User: The target is a Zn-ribbon domain-containing OB-fold protein: MGWYASVPHPYGCVLSKKVEGVIKMEIIEFDAKWEIPFKHSAGEHATKFFEGLKQKKILGVRCPSCKRVLVPPRAFCERCFVKTDEWVEVKDEGEVLTMTVTYMKFTGLPDPPYAVGIVKLDGADTGMLCFLGGVDLSDWRKVHEIFKPGSRVKAVWKEKPEGKITDILYFKPVR

The starting binder is a nanobody: QVQLQESGGGLVQPGGSLRLSCAASGTSIKLMDVGWYRQAPGKERELVASIYSLGILEYAESVEGRFTISRDNVKNTLYLQMNSLKPEDTAMYYCRDYDTDSWGQGTQVTVSS

Predicted structure:
């Protein structure tokens, strides 16, 4: 469904809106209305993913059955119902699958307008919800043309990544 | 071509405050990924603080809670508010545009009793 399309999070769309009514800028999340932001217990995959981000690396896991490389990494392949243990580094560059420009203000998210898209990274077989940027966002038609499906984009990283989801700031166009 | 010009440095006593300014031209600061670096004598430049185009902030551990980065989109100016200054903060402070790797000429901050 659309909740994968909402936030770039290792476990899919996660919002903590109902607990505090606040969405943290370090965690780029939409209101999913179902999950508590709790990352422990089965969190070895999340921990390794965040350790990769600290090194400016994006890690996924390969399903041993269907061979899809899952980004963000998950402990199980949802299609094959098997554990995933093979870690694969994917590129921090890929293509836009879909995008939108948002004009609604949500607590903890950027002031509108801002662009969000599903990006399929080179080496991955899943899309990841990301901010899109590096261009003037005021003219939505131009933004939609710049980031039309198939457009090449590359991650912009924090100068000093901390091992957090916000270490990838947004994706910008490449040519 | 992005051009950056720092100002606001000076001599201040420990515990004091200064506000540095970095005037930008050539593009809107709203669209920039930009920040402050500093270099003490004999040391490499180090990141102090960043503000990214989406409004995300980043601080070095040594200055977090004491320094505040901000920008004024009307004046096209980046700021660094420096409070509770320590002798260890003595350095030449530079602003940098990350996209073009452009640097200003720097402004000296000296914290001494």
């Amino acid at each position: 469904m659309g909740w994968y399309a909402s936030v770039p999070h290792p476990y899919g769309c996660v919002l903590s809106k109902k607990v505090e009514g606040v969405i943290k800028m370090e965690i780029i999340e939409f209101d999913a209305k179902w999950e508590i932001p709790f990352k422990h217990s089965a969190g070895e995959h999340a921990t390794k993913f965040f350790e990769g981000l600290k090194q400016k690396k994006i890690l996924g896991v390969r399903c041993p059955s269907c061979k899809r490389v899952l980004v963000p990494p998950r402990a199980f392949c949802e299609r094959c119902f098997v554990k995933t243990d093979e870690w694969v580094e994917v590129k921090d560059e890929g293509e836009v699958l879909t995008m939108t420009v948002t004009y609604m203000k949500f607590t903890g998210l950027p002031d509108p307008p801002y662009a969000v898209g599903i990006v399929k990274l080179d080496g991955a077989d899943t899309g990841m919800l990301c901010f899109l940027g590096g261009v003037d966002l005021s003219d939505w038609r131009k933004v939609h043309e710049i980031f039309k499906p198939g457009s090449r984009v590359k991650a912009v990283w924090k100068e000093k990544p901390e091992g957090k989801i916000t270490d990838i700031l947004y994706f910008k166009p490449v040519r | 071509q992005v051009q950056l010009q720092e100002s606001g440095g000076g001599l201040v006593q420990p515990g004091g405050s200064l506000r540095l300014s970095c005037a930008a031209s050539g593009t809107s600061i709203k669209l920039m990924d930009v920040g402050w670096y500093r270099q003490a004598p004999g040391k490499e430049r180090e990141l102090v603080a960043s503000i990214y185009s989406l409004g995300i902030l980043e601080y070095a551990e040594s200055v977090e809670g004491r320094f505040t980065i901000s920008r004024d989109n009307v004046k096209n100016t980046l700021y660094l508010q420096m409070n509770s200054l320590k002798p260890e903060d003595t350095a030449m402070y530079y602003c940098r545009d990350y996209d073009t790797d452009s640097w200003g000429q720097g402004t000296q901050v000296t914290v001494s009793s």

Where do they meet?

Advisor: Every structure and outcome here is computed, not measured. Numbering runs sequentially along each chain, without an antibody scheme.

The target site combines strand residues, including Phe131, Leu169, Tyr170 and Lys172, with loops at 132–137 and 158–160. In the binder's CDR1, Leu31 rests on the first loop and Asp33 hydrogen-bonds to target Tyr170. CDR2 covers Phe131 and Leu169 and holds the second loop's backbone. Framework Tyr37 and CDR3 Arg96 converge on target Glu159, while binder Asp99 pairs with Lys172. Each variant is compared with the template, the best design so far.

User: Would I regret ordering Asp33Lys with Tyr98Trp?

Advisor: Probably; predicted binding gets far worse. Lysine replaces the acid that bonds to target Tyr170, and tryptophan enlarges the CDR3 ring lying against target Glu159. The variant has no reliable placement on the target, so its contacts are unknown, and neither change can be blamed alone.

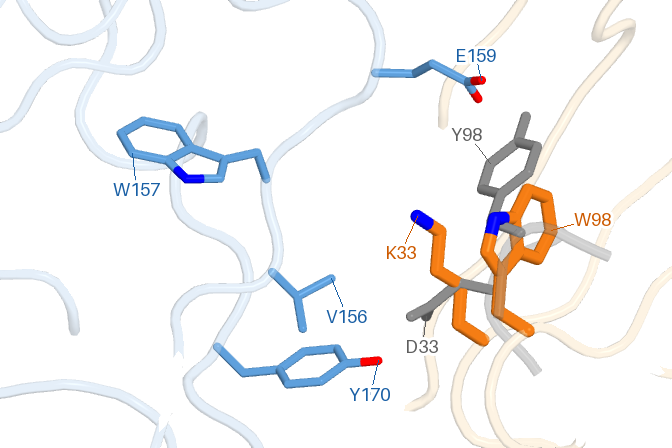
Asp33Lys and Tyr98Trp, with old side chains gray, new ones orange, and target residues including Glu159 and Tyr170 blue. In every panel, a dashed line is a polar contact in that particular model; only those that persist from model to model count as bonds in the text.

User: Does the Glu58Tyr, Tyr98Arg variant retain less affinity than the template?

Advisor: Yes, it is predicted to retain far less. In CDR2, Glu58 touches target Lys158 and hydrogen-bonds to the Lys160 backbone. Losing that bond may outweigh any attraction between arginine and target Glu159, but the modelled complex is too uncertain to tell.

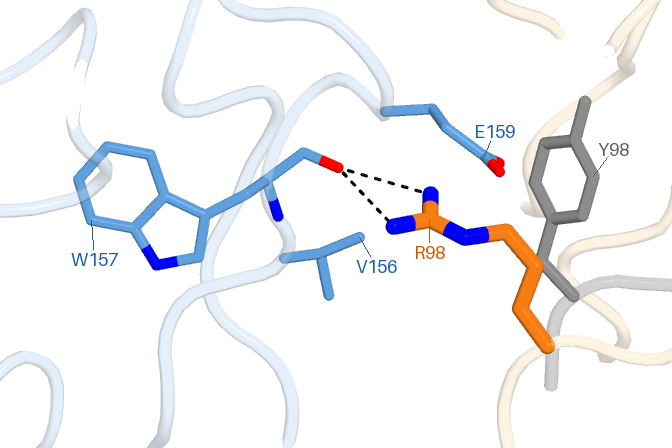
Tyr98Arg beside target Val156, Trp157 and Glu159.

User: Could Leu31Phe with Ile56Arg cost the binder some grip?

Advisor: Yes, the modelled grip loosens. Binder Leu31 touches target Val135 and Asp136, whereas phenylalanine keeps only Asp136. In CDR2, Ile56 lies on target Leu169, but arginine meets Thr166 instead. Each change gives up a hydrophobic partner, which plausibly explains the decline.

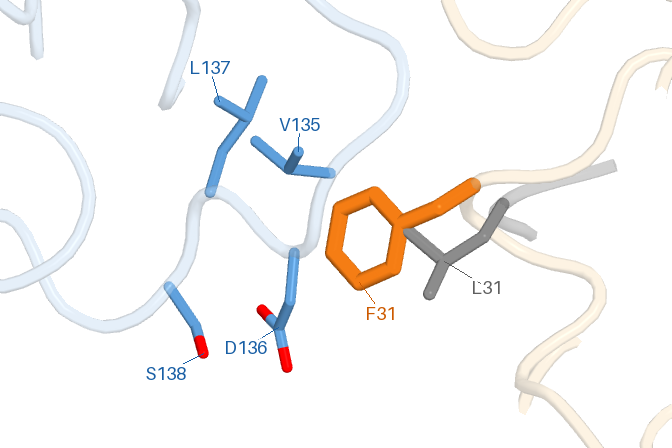
Leu31Phe near target Val135, Asp136 and Leu137.

User: Does Asp33Trp with Ile56Arg cost us anything in binding?

Advisor: Yes, the predicted loss is large, and no dependable arrangement emerges. A bulky indole replaces the small acid bonded to target Tyr170, and a charged chain replaces the isoleucine on target Leu169. Both variants altering binder Asp33 fare badly, although neither isolates it.

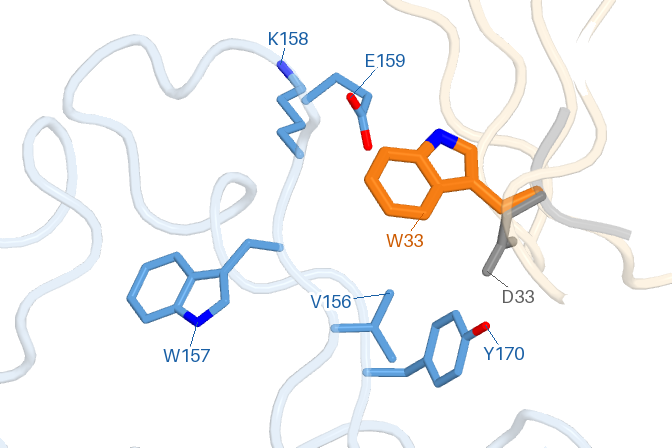
Asp33Trp laid onto the earlier design's pose, with target residues 156–159 and Tyr170.

User: Does Leu57Thr with Tyr98Lys weaken or strengthen the association?

Advisor: It strengthens it in the prediction. Binder Tyr98 only leans on target Glu159, while lysine forms a salt bridge with it. Framework Tyr37 and Leu47 also gain packing against that glutamate. CDR2 position 57 has no persistent target contact before or after, so the charge pair is the likelier cause, though it is not isolated. Both changes enter the template.

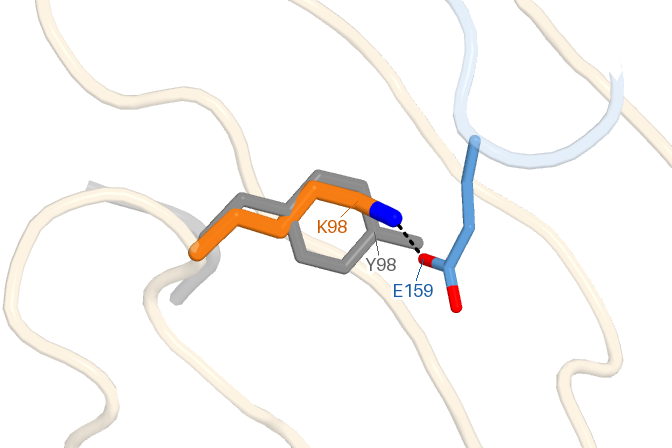
Tyr98Lys beside target Glu159.

User: Is Tyr52Phe with Lys98Tyr something I'd regret ordering?

Advisor: Probably; computed binding is far worse, with no trustworthy pose. Position 98 gives up the charge that pairs with target Glu159, and CDR2 position 52 loses the hydroxyl that can bond to that residue's backbone. Since the starting design docks with Tyr98, the missing hydroxyl is a reasonable suspect.

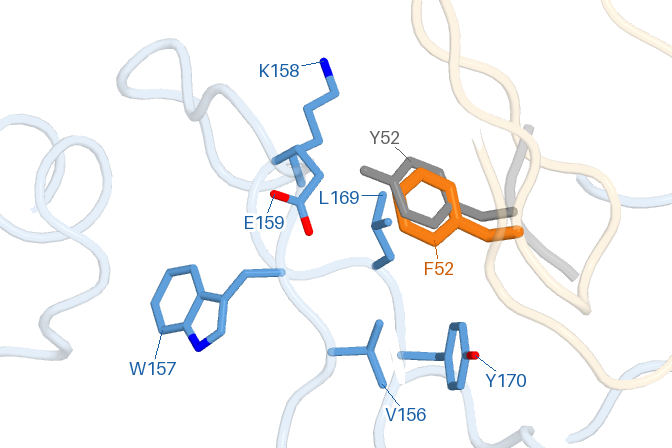
Tyr52Phe among target Lys158, Glu159, Leu169 and Tyr170.

User: Does the Leu54Phe variant retain less affinity?

Advisor: Yes, its predicted affinity is lower. This CDR2 leucine sits against target Phe131 and Tyr170. Phenylalanine keeps both and adds Pro110, while binder Ser53 gains packing on Tyr170. The contacts don't explain the loss, but they show that touching more of the target need not help.

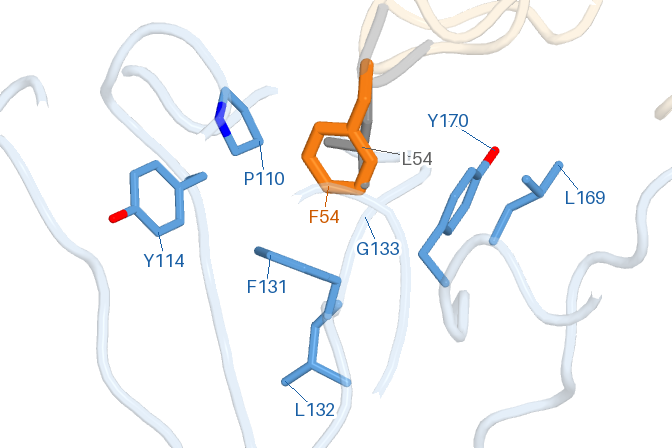
Leu54Phe with target Pro110, Phe131 and Tyr170.

User: Could Glu58Asp with Asp99Glu cost some grip?

Advisor: Yes, the grip is expected to loosen. In the template, Glu58 hydrogen-bonds to the backbone of target Glu159 and Lys160. The shorter aspartate loses those bonds and sits near target Glu162, a like charge. Binder position 99 keeps its salt bridge to Lys172, so lost reach and repulsion at 58 seem the likelier causes.

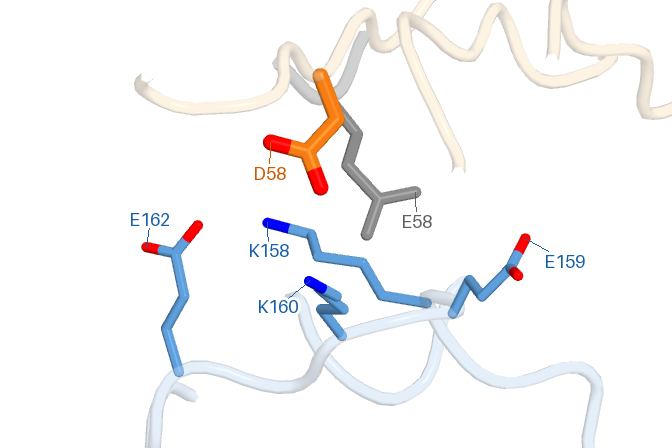
Glu58Asp near target Glu159, Lys160 and Glu162.

User: Do Leu31Val and Tyr52Asn cost us any binding?

Advisor: Yes, a great deal of predicted binding goes, and the binder cannot be placed with confidence. Valine has less reach toward target Val135 and Asp136, and asparagine lacks the ring that lies against target Lys158 and Leu169. Either shortening could contribute.

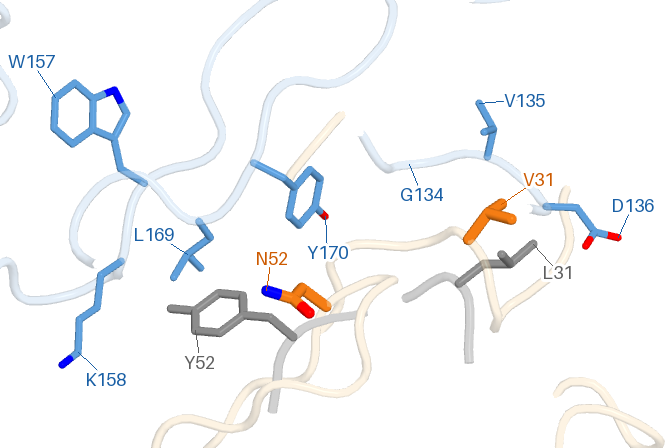
Leu31Val and Tyr52Asn with target Val135, Asp136, Lys158 and Leu169.

User: Does Tyr52Trp with Ile56Val weaken or strengthen the association?

Advisor: It greatly weakens the modelled association. Tryptophan still touches target Lys158 and Leu169 but loses the bond to the Glu159 backbone. Valine keeps target Leu169 and also meets Tyr11. With those packing partners preserved, the result again suggests that binder Tyr52's hydroxyl matters, though ring size or the valine could contribute.

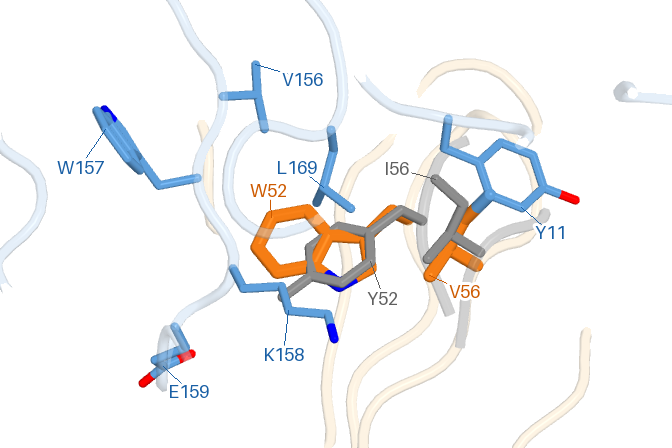
Tyr52Trp and Ile56Val with target Tyr11, Lys158, Glu159 and Leu169.

User: Would I regret ordering Ser53Phe?

Advisor: No, it improves predicted binding. This CDR2 serine hydrogen-bonds to target Tyr170. Phenylalanine trades that bond for packing against target Gly133, Gly134, Leu137 and Tyr170. Glycines leave their backbone accessible, which probably suits a flat ring. Phe53 joins the template.

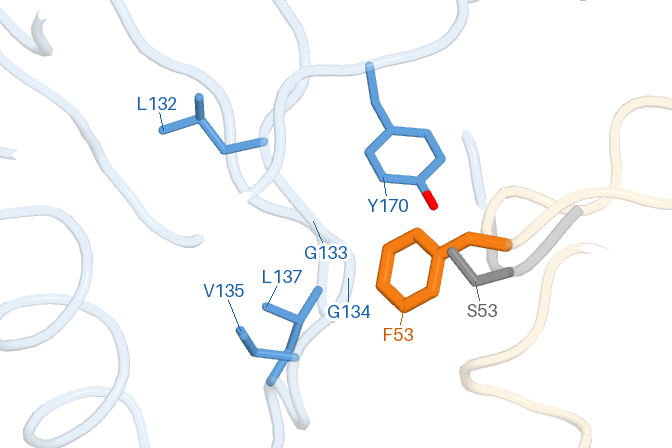
Ser53Phe beside target Gly133, Gly134, Leu137 and Tyr170.

User: Does the Tyr52Thr, Leu54Phe variant retain less affinity than this template?

Advisor: Yes, far less is predicted, and its position on the target is unresolved. Threonine is probably too short to replace tyrosine's packing and its bond to the target Glu159 backbone. Leu54Phe, at the contact with target Phe131 and Tyr170, is unfavorable alone in the previous template, so both may hurt.

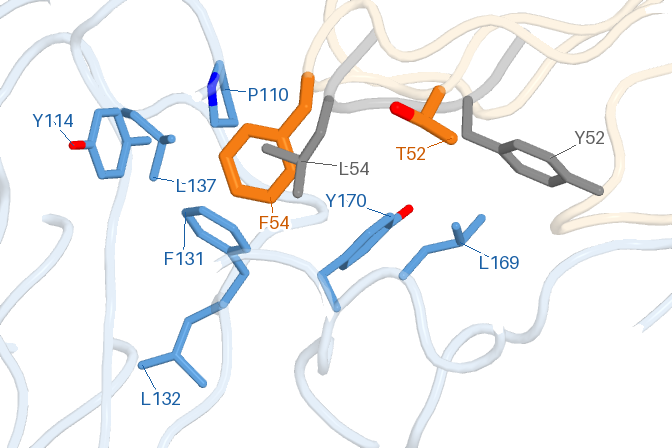
Leu54Phe and Tyr52Thr with target Phe131, Leu169 and Tyr170.

User: Could Asp33Thr alone cost the binder some grip?

Advisor: Yes, the computed grip loosens sharply, leaving no credible docking. This isolates binder Asp33, which both touches and hydrogen-bonds to target Tyr170. Threonine is also small and polar, so the position seems to need the carboxylate's charge or geometry, consistent with the lysine and tryptophan variants.

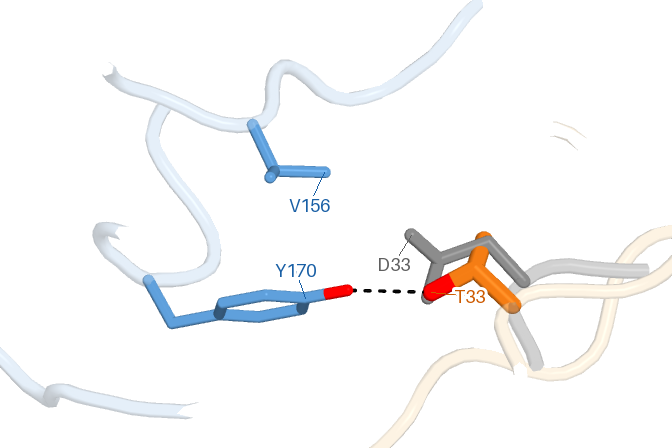
Asp33Thr beside target Val156 and Tyr170.

User: Does Phe53Tyr with Ile56Asp cost us anything?

Advisor: No, it gains predicted binding. Tyrosine keeps the ring on target Gly133, Gly134 and Tyr170, loses Leu137, and adds a hydrogen bond to the Val135 backbone. Binder Asp56 still touches target Leu169 but drops isoleucine's contact with target Tyr11. The new bond is a plausible cause, although the changes are not separated. The template takes both.

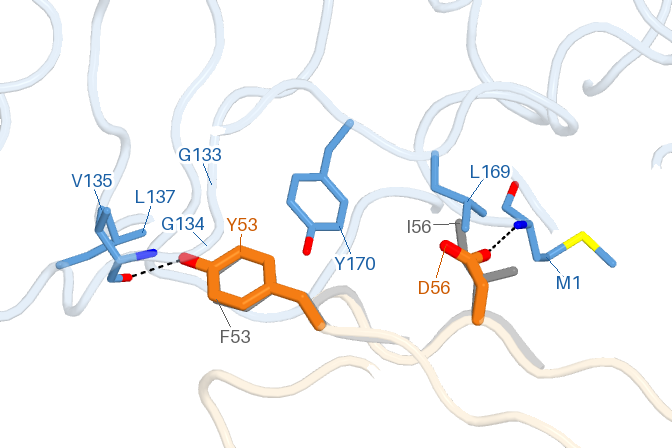
Phe53Tyr and Ile56Asp with target Gly133, Gly134, Val135, Leu169 and Tyr170.

User: Does Leu54Tyr with Asp99His weaken or strengthen the association?

Advisor: Neither; predicted binding stays about the same. Binder Leu54 now touches only target Phe131. Tyrosine adds Pro110, Tyr114, Leu132, Leu137 and Tyr170, and bonds to the backbone of Ala115 and Leu132. Histidine replaces the salt bridge to target Lys172 with hydrogen bonds to it and Tyr170, and also touches Val156. Gains at one position may offset losses at the other. The template is unchanged.

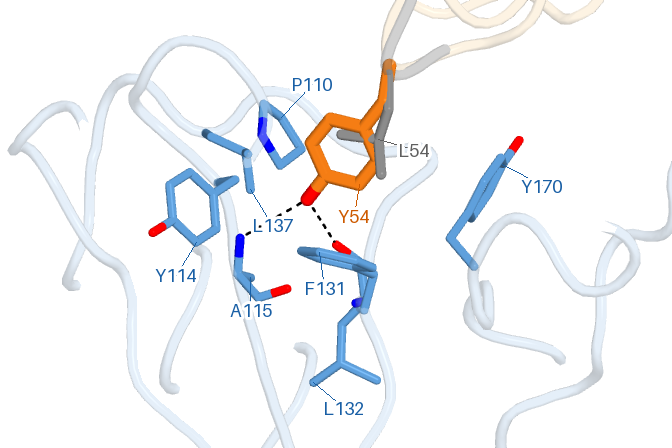
Leu54Tyr among target Pro110, Tyr114, Ala115, Phe131 and Leu132.

User: Is Ser50Met with Asp99Trp something I'd regret ordering?

Advisor: Probably; expected binding is far worse, and the binder shifts. CDR2 Ser50 only grazes target Glu159, and methionine finds no lasting partner. Tryptophan gives up the salt bridge to target Lys172 and lies on Gly134 and Val135. Binder Lys30 and Tyr53 gain backbone bonds to target Asp111 and Leu132, respectively, but framework Tyr37 and Leu47 lose Glu159. The added bulk may displace the binder from that anchor.

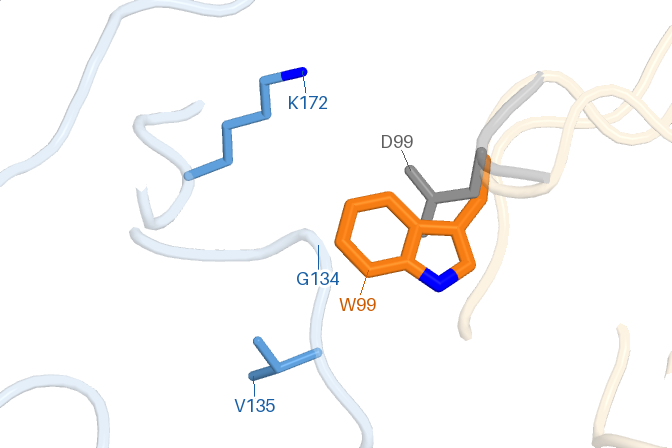
Asp99Trp with target Gly134, Val135 and Lys172, the old binder laid onto the new pose.

User: Which design comes out best overall?

Advisor: The template carrying Ser53Tyr, Ile56Asp, Leu57Thr and Tyr98Lys, which has a confidently modelled interface and is predicted to bind far better than the start: QVQLQESGGGLVQPGGSLRLSCAASGTSIKLMDVGWYRQAPGKERELVASIYYLGDTEYAESVEGRFTISRDNVKNTLYLQMNSLKPEDTAMYYCRDKDTDSWGQGTQVTVSS

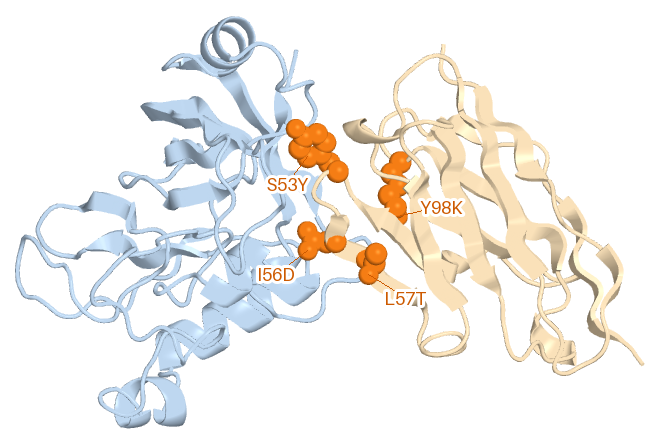
The final complex, with the target pale blue, the binder pale orange, and side chains that differ from the start as orange spheres.

User: What does this target want from a binder?

Advisor: The predictions favor surrounding target Glu159. Binder Arg96 and Lys98 supply positive charges, Tyr37 a hydrogen bond and Leu47 packing, while Tyr52 and the long acid Glu58 hold that loop's backbone. They also favor aspartate at binder position 33 for target Tyr170, and an aromatic ring at 53 over target Gly133 and Gly134, with tyrosine also reaching the Val135 backbone.

Leucine serves at binder positions 31 and 54, aspartate is accommodated at 56, and Asp99 suits target Lys172, although His99 together with Tyr54 does about as well. The predictions argue against replacing Asp33 or putting phenylalanine at 54. On the evidence of paired changes only, they also disfavor replacing Tyr52 or Glu58, placing arginine at 56, and adding bulk at both 50 and 99.